Client: My target is a predicted phage recombinase of the RecA/RadA family, from Alphaproteobacteria, possibly just one domain. How does my 76-residue minibinder sit on it?

Target: MATNFIQPGDTLTIPAPFDVLSGGIVIAGNIVGIAQGDALAGADLDVKTSGVWTLSKVGADDIELGAPLYWDDSAELVTITATDNTRLGTAAEAAGASVGSVAVKLIQL

Starting design: SPSDFFSTRQYRLRFYRSTARREGLPYTNEQIKELIRDVDNGEPPPGDELEFVRESGRRMREVQRTFVERLRRQLQ

Backbone model:
């Protein structure tokens, strides 16, 4: 189940680039989105590439509304730090230090 | 390019980590980084870790080929 869904958006069907669970971040080249179901690597997977989603964030980050946000795949957290991370989208709300999650508007490149 | 993404260390880490989680194996991100480093340096891990790395790598290479081929066809 994708429990972090906030709004409807575009869905793209691709072979899963790795094993995924519903609600997980999918990164495949320029495709970035939210898995809409469980899939073994190689199986067809629906990925939401738009919309606003609540995702876990680096607690120490003080995120302002409209800030560019990145995905730290090793930590599995949204962060304001761009280095070595994947551009994910834009903050749809402010989320200060010690807050554990943030609403992210996914961006398409 | 799609082939560049699938060659990255970050993709290998994600692939292996996701496999371990689906199979209920308790490897941490740091353990997986070390396994990849050891294989790249010609120092294969022992026992069950070796089997995990070998099978994950085989699966990853199959998926890389399939994904790139299908994505190119869908984006024509």
């Amino acid at each position: 189940m994708a429990t972090n869904f906030i709004q409807p958006g575009d869905t793209l069907t691709i072979p899963a680039p790795f094993d995924v669970l519903s609600g997980g971040i999918v990164i495949a080249g320029n495709i970035v989105g939210i898995a809409q179901g469980d899939a073994l690597a190689g199986a067809d997977l629906d990925v939401k590439t738009s919309g606003v989603w609540t995702l876990s964030k680096v607690g120490a980050d003080d995120i302002e509304l409209g800030a560019p946000l990145y995905w730290d795949d090793s930590a599995e957290l949204v962060t304001i730090t761009a280095t070595d991370n994947t551009r994910l989208g834009t903050a749809a709300e402010a989320a200060g230090a010690s807050v554990g999650s943030v609403a992210v508007k996914l961006i398409q490149l | 390019s799609p082939s560049d993404f699938f060659s990255t260390r970050q993709y290998r880490l994600r692939f292996y980590r996701s496999t371990a989680r689906r199979e209920g194996l308790p490897y941490t991100n740091e353990q997986i980084k070390e396994l990849i480093r050891d294989v790249d340096n010609g120092e294969p891990p022992p026992g069950d870790e070796l089997e995990f790395v070998r099978e994950s790598g085989r699966r990853m290479r199959e998926v890389q080929r399939t994904f790139v081929e299908r994505l190119r066809r869908q984006l024509q």

Consultant: Mainly through helices 2 and 4. Binder Y11, F15, V63 and F67 cover a nonpolar stretch around target P15, P17 and F18, while F5 on helix 1 lies against target I27, A28 and G29. Arginines pair with the target's surrounding acids: R14 and R17 with D73, R17 and R21 with E76, R22 and R59 with D19, and R70 with D44. All structures and binding verdicts here come from computation, not experiment.

Client: I'll compare each round with the baseline, the best design so far. What do Q10K, T19S and T66L do?

Consultant: They score above the start and become the baseline. On helix 2, Q10 only grazes target D84, whereas the longer K10 hydrogen-bonds to its backbone and to target T86. On helix 4, L66 reaches target G42, where threonine had no lasting contact. Binder position 19 stays marginal. Either new contact could explain the gain.

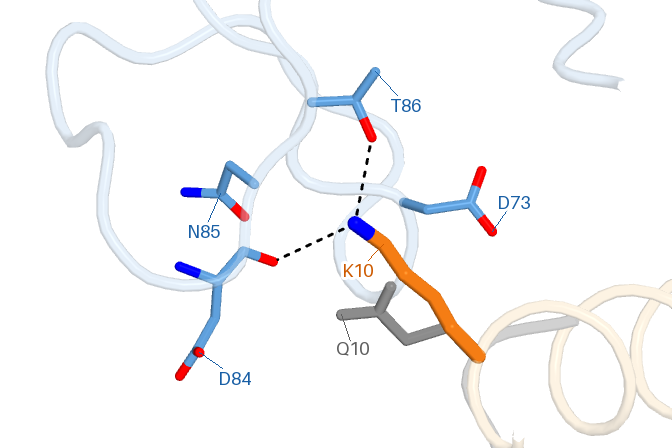
Q10K near target D73, D84, N85 and T86, with the old side chain gray, the new one orange and target residues blue. Each close-up shows one of several predicted models, with close polar atoms joined by dashes; a bond that most other predictions lack is treated as absent in the text.

Client: What about R17F, S18D and L66Q?

Consultant: That ranks far lower, and the model cannot place the binder reliably. Phenylalanine cannot make R17's salt bridges to target D73 and E76. S18 hydrogen-bonds to the backbone of target D19, so aspartate there would put acid beside acid. Glutamine also makes the contact with target G42 polar. All are plausible costs.

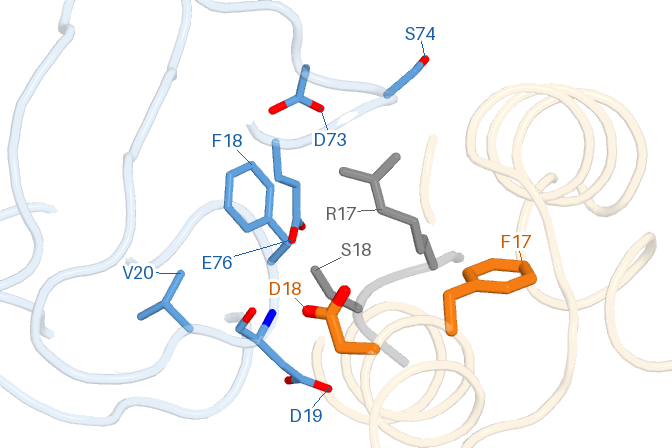
R17F and S18D laid onto the baseline pose, near target F18, D19, D73 and E76.

Client: And R22S, R59P and F67L?

Consultant: These are expected to hurt badly, with no dependable pose. Both arginines pairing with target D19 disappear, proline may disrupt helix 4, and leucine offers less surface than F67 to target I14, P15 and A28.

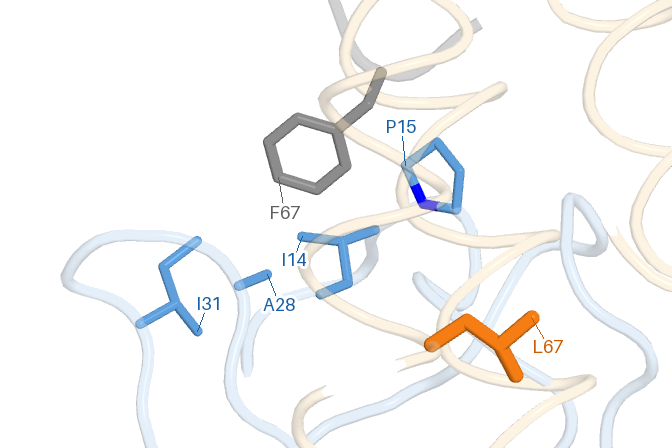
F67L laid onto the baseline pose, near target I14, P15, A28 and I31.

Client: How do R17H, R22K and R59K fare?

Consultant: They score below the baseline. H17 loses the bonds to target D73 and E76. K22 still rests against target D19 and L40, but neither lysine keeps its salt bridge to D19. Positive charge alone apparently doesn't guarantee the pairing.

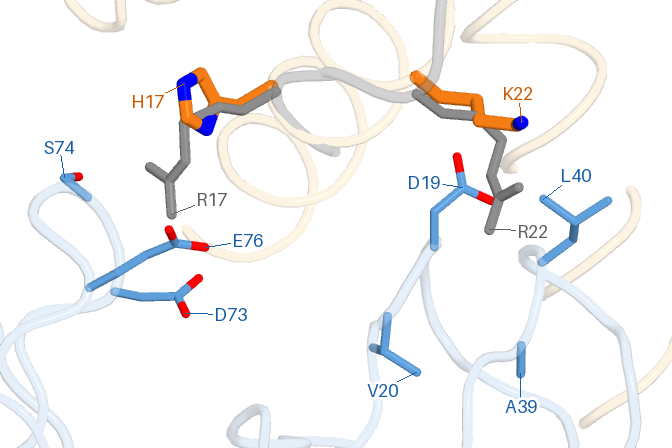
R22K and R17H near target D19, L40, D73 and E76.

Client: Next are T8S, N41A and R59K.

Consultant: The binder is far less likely to bind, by the model, and its placement is uncertain. Binder T8, in a loop, and N41, on helix 3, have no regular target contact to lose. R59's bridge to target D19 is at stake, but the previous round kept a pose without it, so contacts don't explain a drop this large.

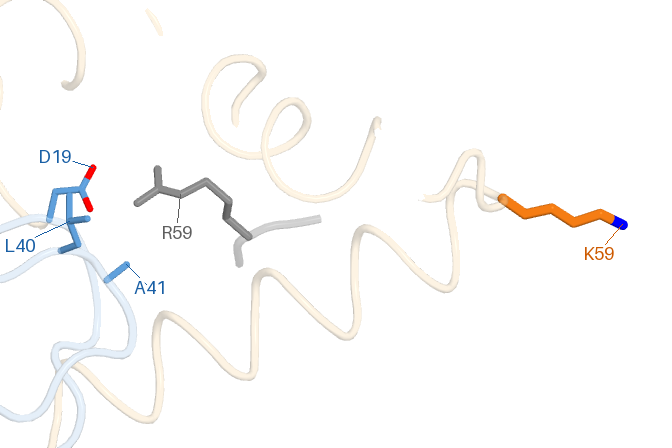
R59K laid onto the baseline pose, near target D19, L40 and A41.

Client: What happens with K10E, R14Y and R17T?

Consultant: The design ranks far lower, without a trustworthy pose. These helix 2 residues face an acidic patch: K10 bonds to target D84's backbone, and both arginines pair with target D73. Removing their positive charges and adding a negative one probably spoils that match.

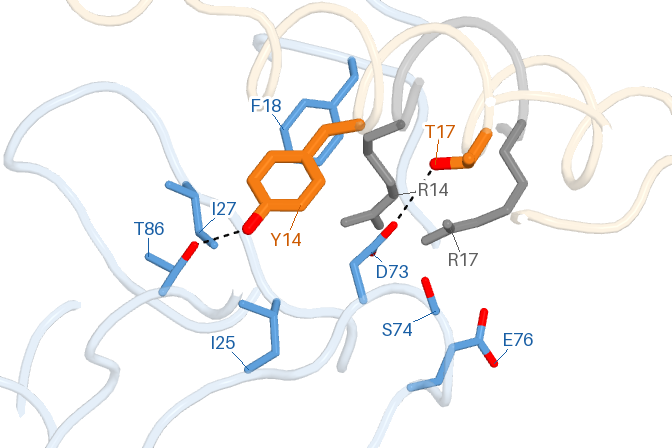
R14Y and R17T near target F18, I25, D73 and E76.

Client: And F15D, F67S and R70G?

Consultant: They score far below the baseline, leaving the docking unresolved. F15 covers target P17, F18 and A41, and F67 covers target I14, P15 and A28. Small polar replacements would leave those nonpolar surfaces poorly buried, while glycine gives up R70's bridge to target D44.

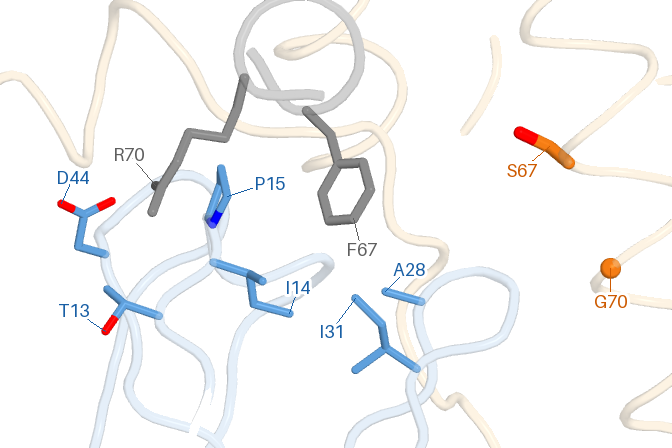
F67S and R70G laid onto the baseline pose, near target I14, P15, A28 and D44.

Client: How about Y11F, Y16L and E43R?

Consultant: They rank about level, so the baseline stays. F11 loses tyrosine's hydrogen bond to the backbone of target P17 but still lies against P17 and F18, suggesting the ring matters more than the hydroxyl. Binder positions 16 and 43 stay off the interface.

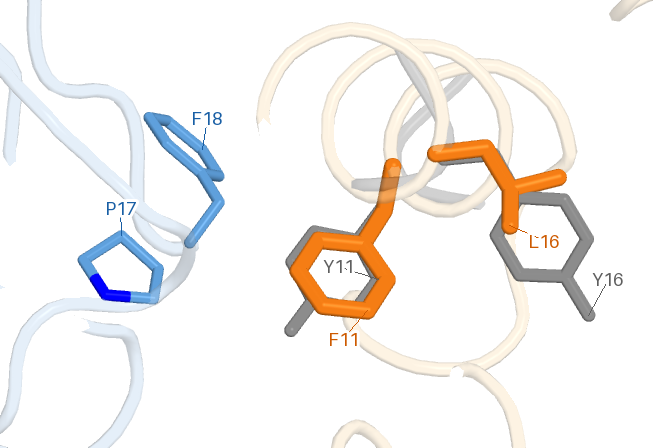
Y11F and Y16L, shown with target P17 and F18.

Client: What of R14N, F15L and R59H?

Consultant: That set is expected to hurt severely, and no convincing pose emerges. R14 leans on target F18, bonds to target I25's backbone and pairs with target D73, a span asparagine is probably too short for. F15's ring and R59's bridge to target D19 also go, so the blame can't be assigned.

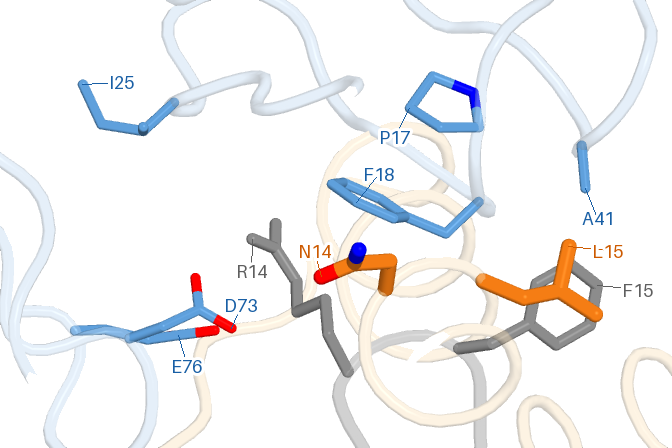
F15L and R14N laid onto the baseline pose, near target P17, F18, I25 and D73.

Client: Then F5L, R59E and R70E?

Consultant: These rank lower. L5 keeps target A28 and G29 but no longer reaches I27. The glutamates lose the bridges to target D19 and D44 and may repel those acids, although E70 still touches target P15. Binder R22, L66 and F67 also shed packing contacts. New hydrogen bonds from binder R14 and Q74 to the target backbone apparently don't compensate.

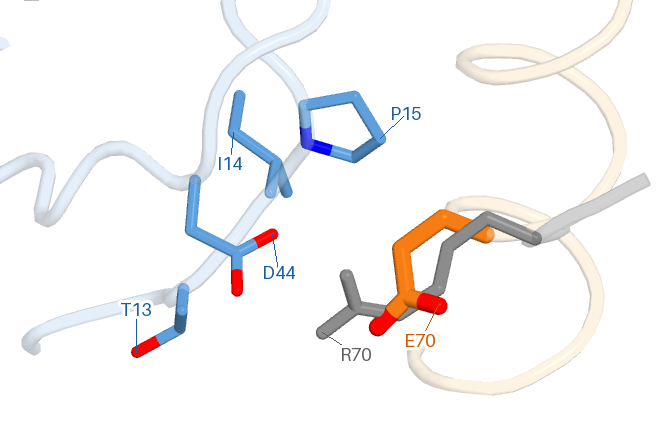
R70E near target T13, I14, P15 and D44.

Client: What do P2I, S18T and D38L give?

Consultant: A design that scores above the baseline and replaces it. I2, on helix 1, brushes target A28 and G29, where proline had no lasting contact. T18 still sits against target D19 but lacks serine's backbone hydrogen bond, and position 38 on helix 3 stays clear of the target. These small contact changes don't readily explain the gain.

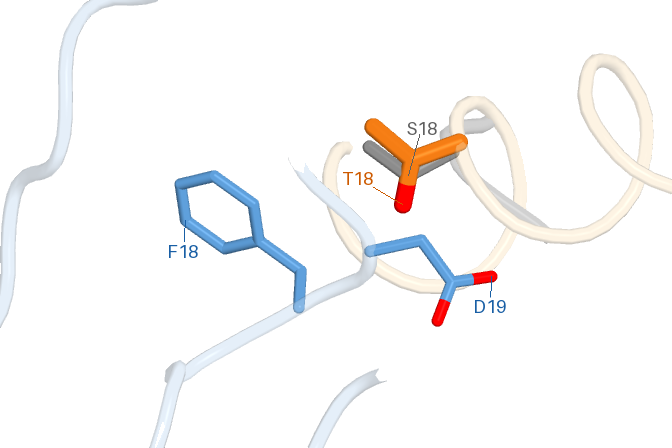
S18T beside target F18 and D19.

Client: And S19T, E23L and R59K?

Consultant: They score about the same, and the baseline holds. K59 trades the bridge to target D19 for contact with target A41. Binder position 19 still only skims the target, and 23 stays clear. Lysine at 59 is thus tolerated here, so it may not be what drives the earlier drops.

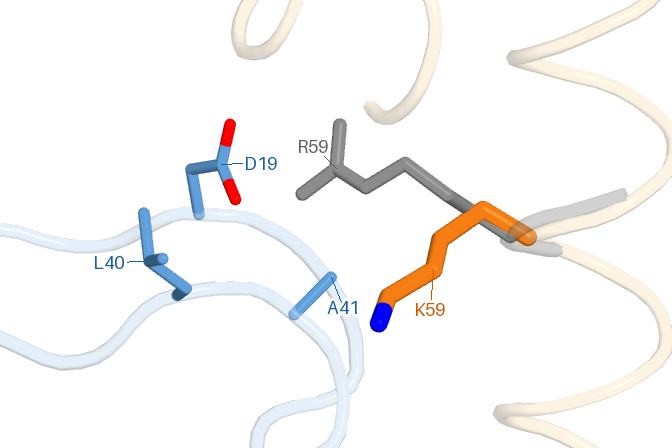
R59K near target D19, L40 and A41.

Client: How do F6M, F15L and R70F compare?

Consultant: The binder is less likely to bind, by the model. M6 makes firmer contact with target P17 than F6 does, but L15 only grazes target P17 and F18 and loses A41. F70 lies on target I14 and P15, without arginine's bridge to D44 or hydrogen bond to T13's backbone. The added nonpolar contact seems not to cover those losses.

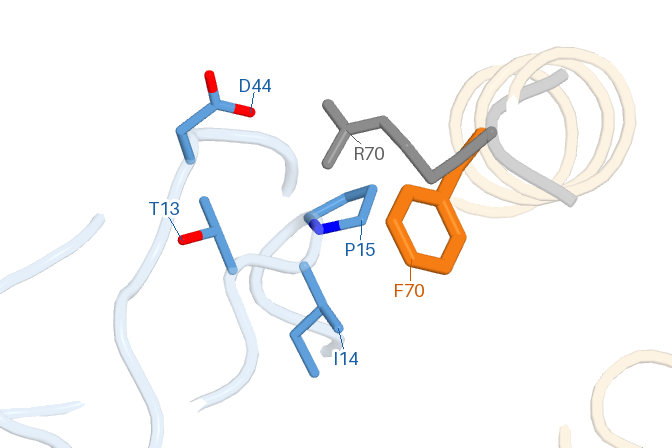
R70F near target T13, I14, P15 and D44.

Client: What about Y11S, R14P and N29M?

Consultant: They rank far lower, with no pose the model trusts. Serine removes the ring covering target P17 and F18. Proline removes R14's bridge to target D73 and may kink helix 2. On helix 3, methionine's side chain cannot copy N29's hydrogen bond to target S74's backbone.

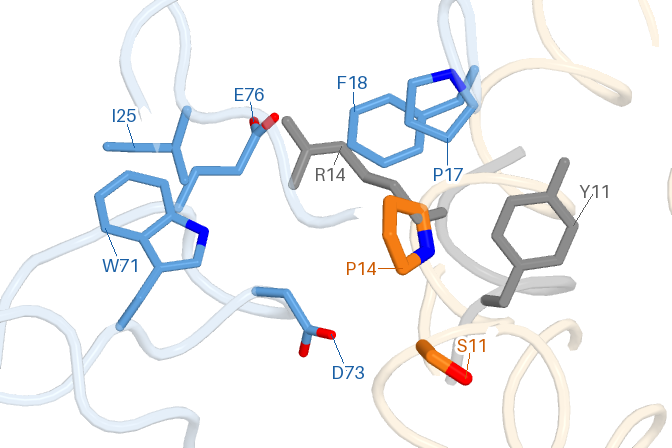
R14P and Y11S near target P17, F18, I25 and D73.

Client: And K10R, F15H and S19Y?

Consultant: These score far below the baseline. R10 keeps lysine's contacts with target D73 and D84 and bonds to target T86, while Y19 remains peripheral. H15 hydrogen-bonds to target P17's backbone but loses phenylalanine's packing over P17, F18 and A41. That is the likeliest cost, even with binder T18 now touching target F18.

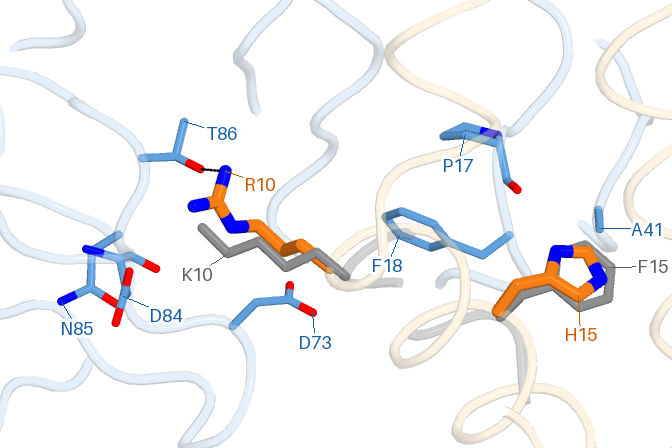
K10R and F15H near target P17, F18, A41, D73, D84 and T86.

Client: How do F5H, R22S and N29V come out?

Consultant: They are expected to hurt a great deal. H5 bonds to target G29's backbone but gives up I27 and A28. S22 loses target L40 and the bridge to target D19. V29 no longer engages target S74, and binder R17's bridge to target D73 also goes. The damage probably adds up across these sites.

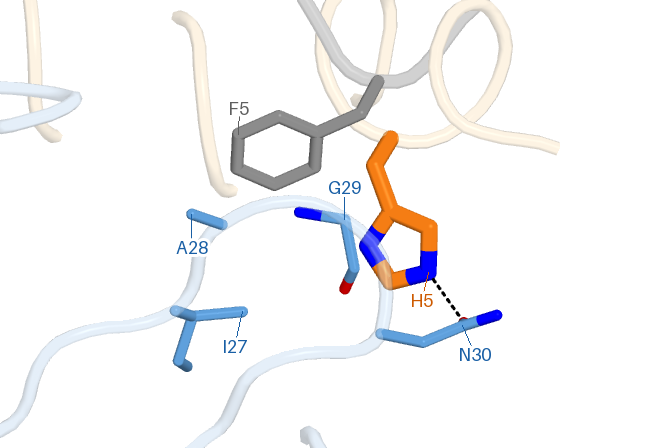
F5H near target I27, A28, G29 and N30.

Client: What about F5Y, R21L and V63E?

Consultant: That design ranks far lower and finds no reliable placement. Glutamate puts a charge where V63 meets the nonpolar target P17 and A41, and leucine forfeits R21's bridge to target E76. Tyrosine adds a hydroxyl near target I27 and A28, but its own effect can't be separated.

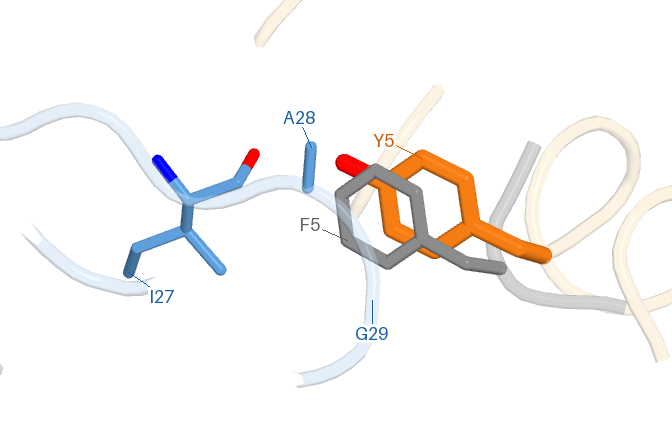
F5Y laid onto the baseline pose, near target I27, A28 and G29.

Client: And N29D, I32L and E34Q?

Consultant: The binder is more likely to bind, by the model, and all three swaps join the baseline. They lie on helix 3, where positions 32 and 34 stay off the target. D29 only grazes target S74, losing asparagine's hydrogen bond, and binder R17 loses its bridge to target E76. The contacts don't explain the gain, which might arise within the binder.

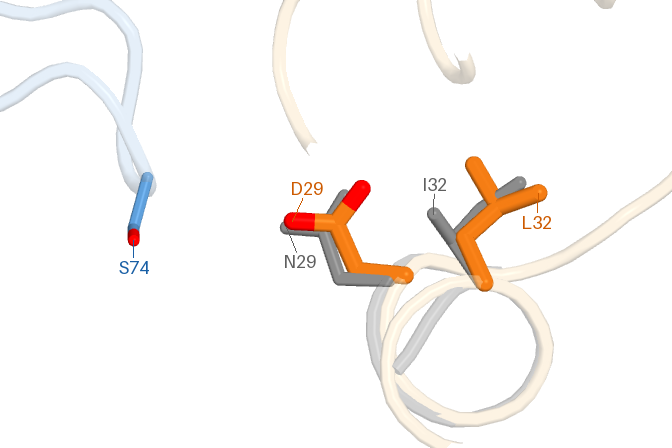
N29D and I32L, shown with target S74.

Client: Which design is best overall?

Consultant: That one, which scores far above the start and has a confidently predicted interface. It carries P2I, Q10K, S18T, T19S, N29D, I32L, E34Q, D38L and T66L.

Final design: SISDFFSTRKYRLRFYRTSARREGLPYTDEQLKQLIRLVDNGEPPPGDELEFVRESGRRMREVQRLFVERLRRQLQ

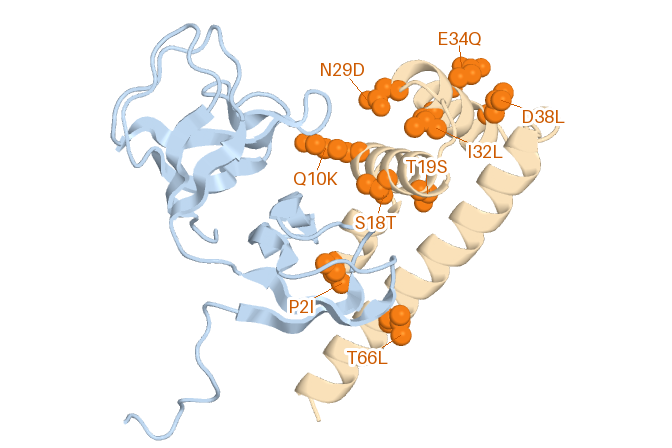
The whole final complex, with the target pale blue, the binder pale orange and side chains that differ from the start as orange spheres.

Client: So what does this target want from a binder?

Consultant: The predictions favor a nonpolar center edged with positive charge, though swaps come in groups and individual roles are inferred. For the center, they favor phenylalanine at binder 5, 15 and 67, an aromatic ring at 11, and aliphatic side chains at 63 and 66. These cover target I14, P15, P17, F18, I27, A28, A41 and G42.

Around it, they favor binder arginines at 14 and 17 for target D73, at 21 for target E76, at 22 for target D19 and at 70 for target D44, plus lysine at 10 for target D84's backbone. Binder 59 appears to accept arginine or lysine, and the hydrogen bonds from binder 11, 18 and 29 look dispensable.

They disfavor shrinking the central rings, trading their packing for a polar contact, placing acids opposite the target's acids, and putting proline in the middle of helix 2 or 4.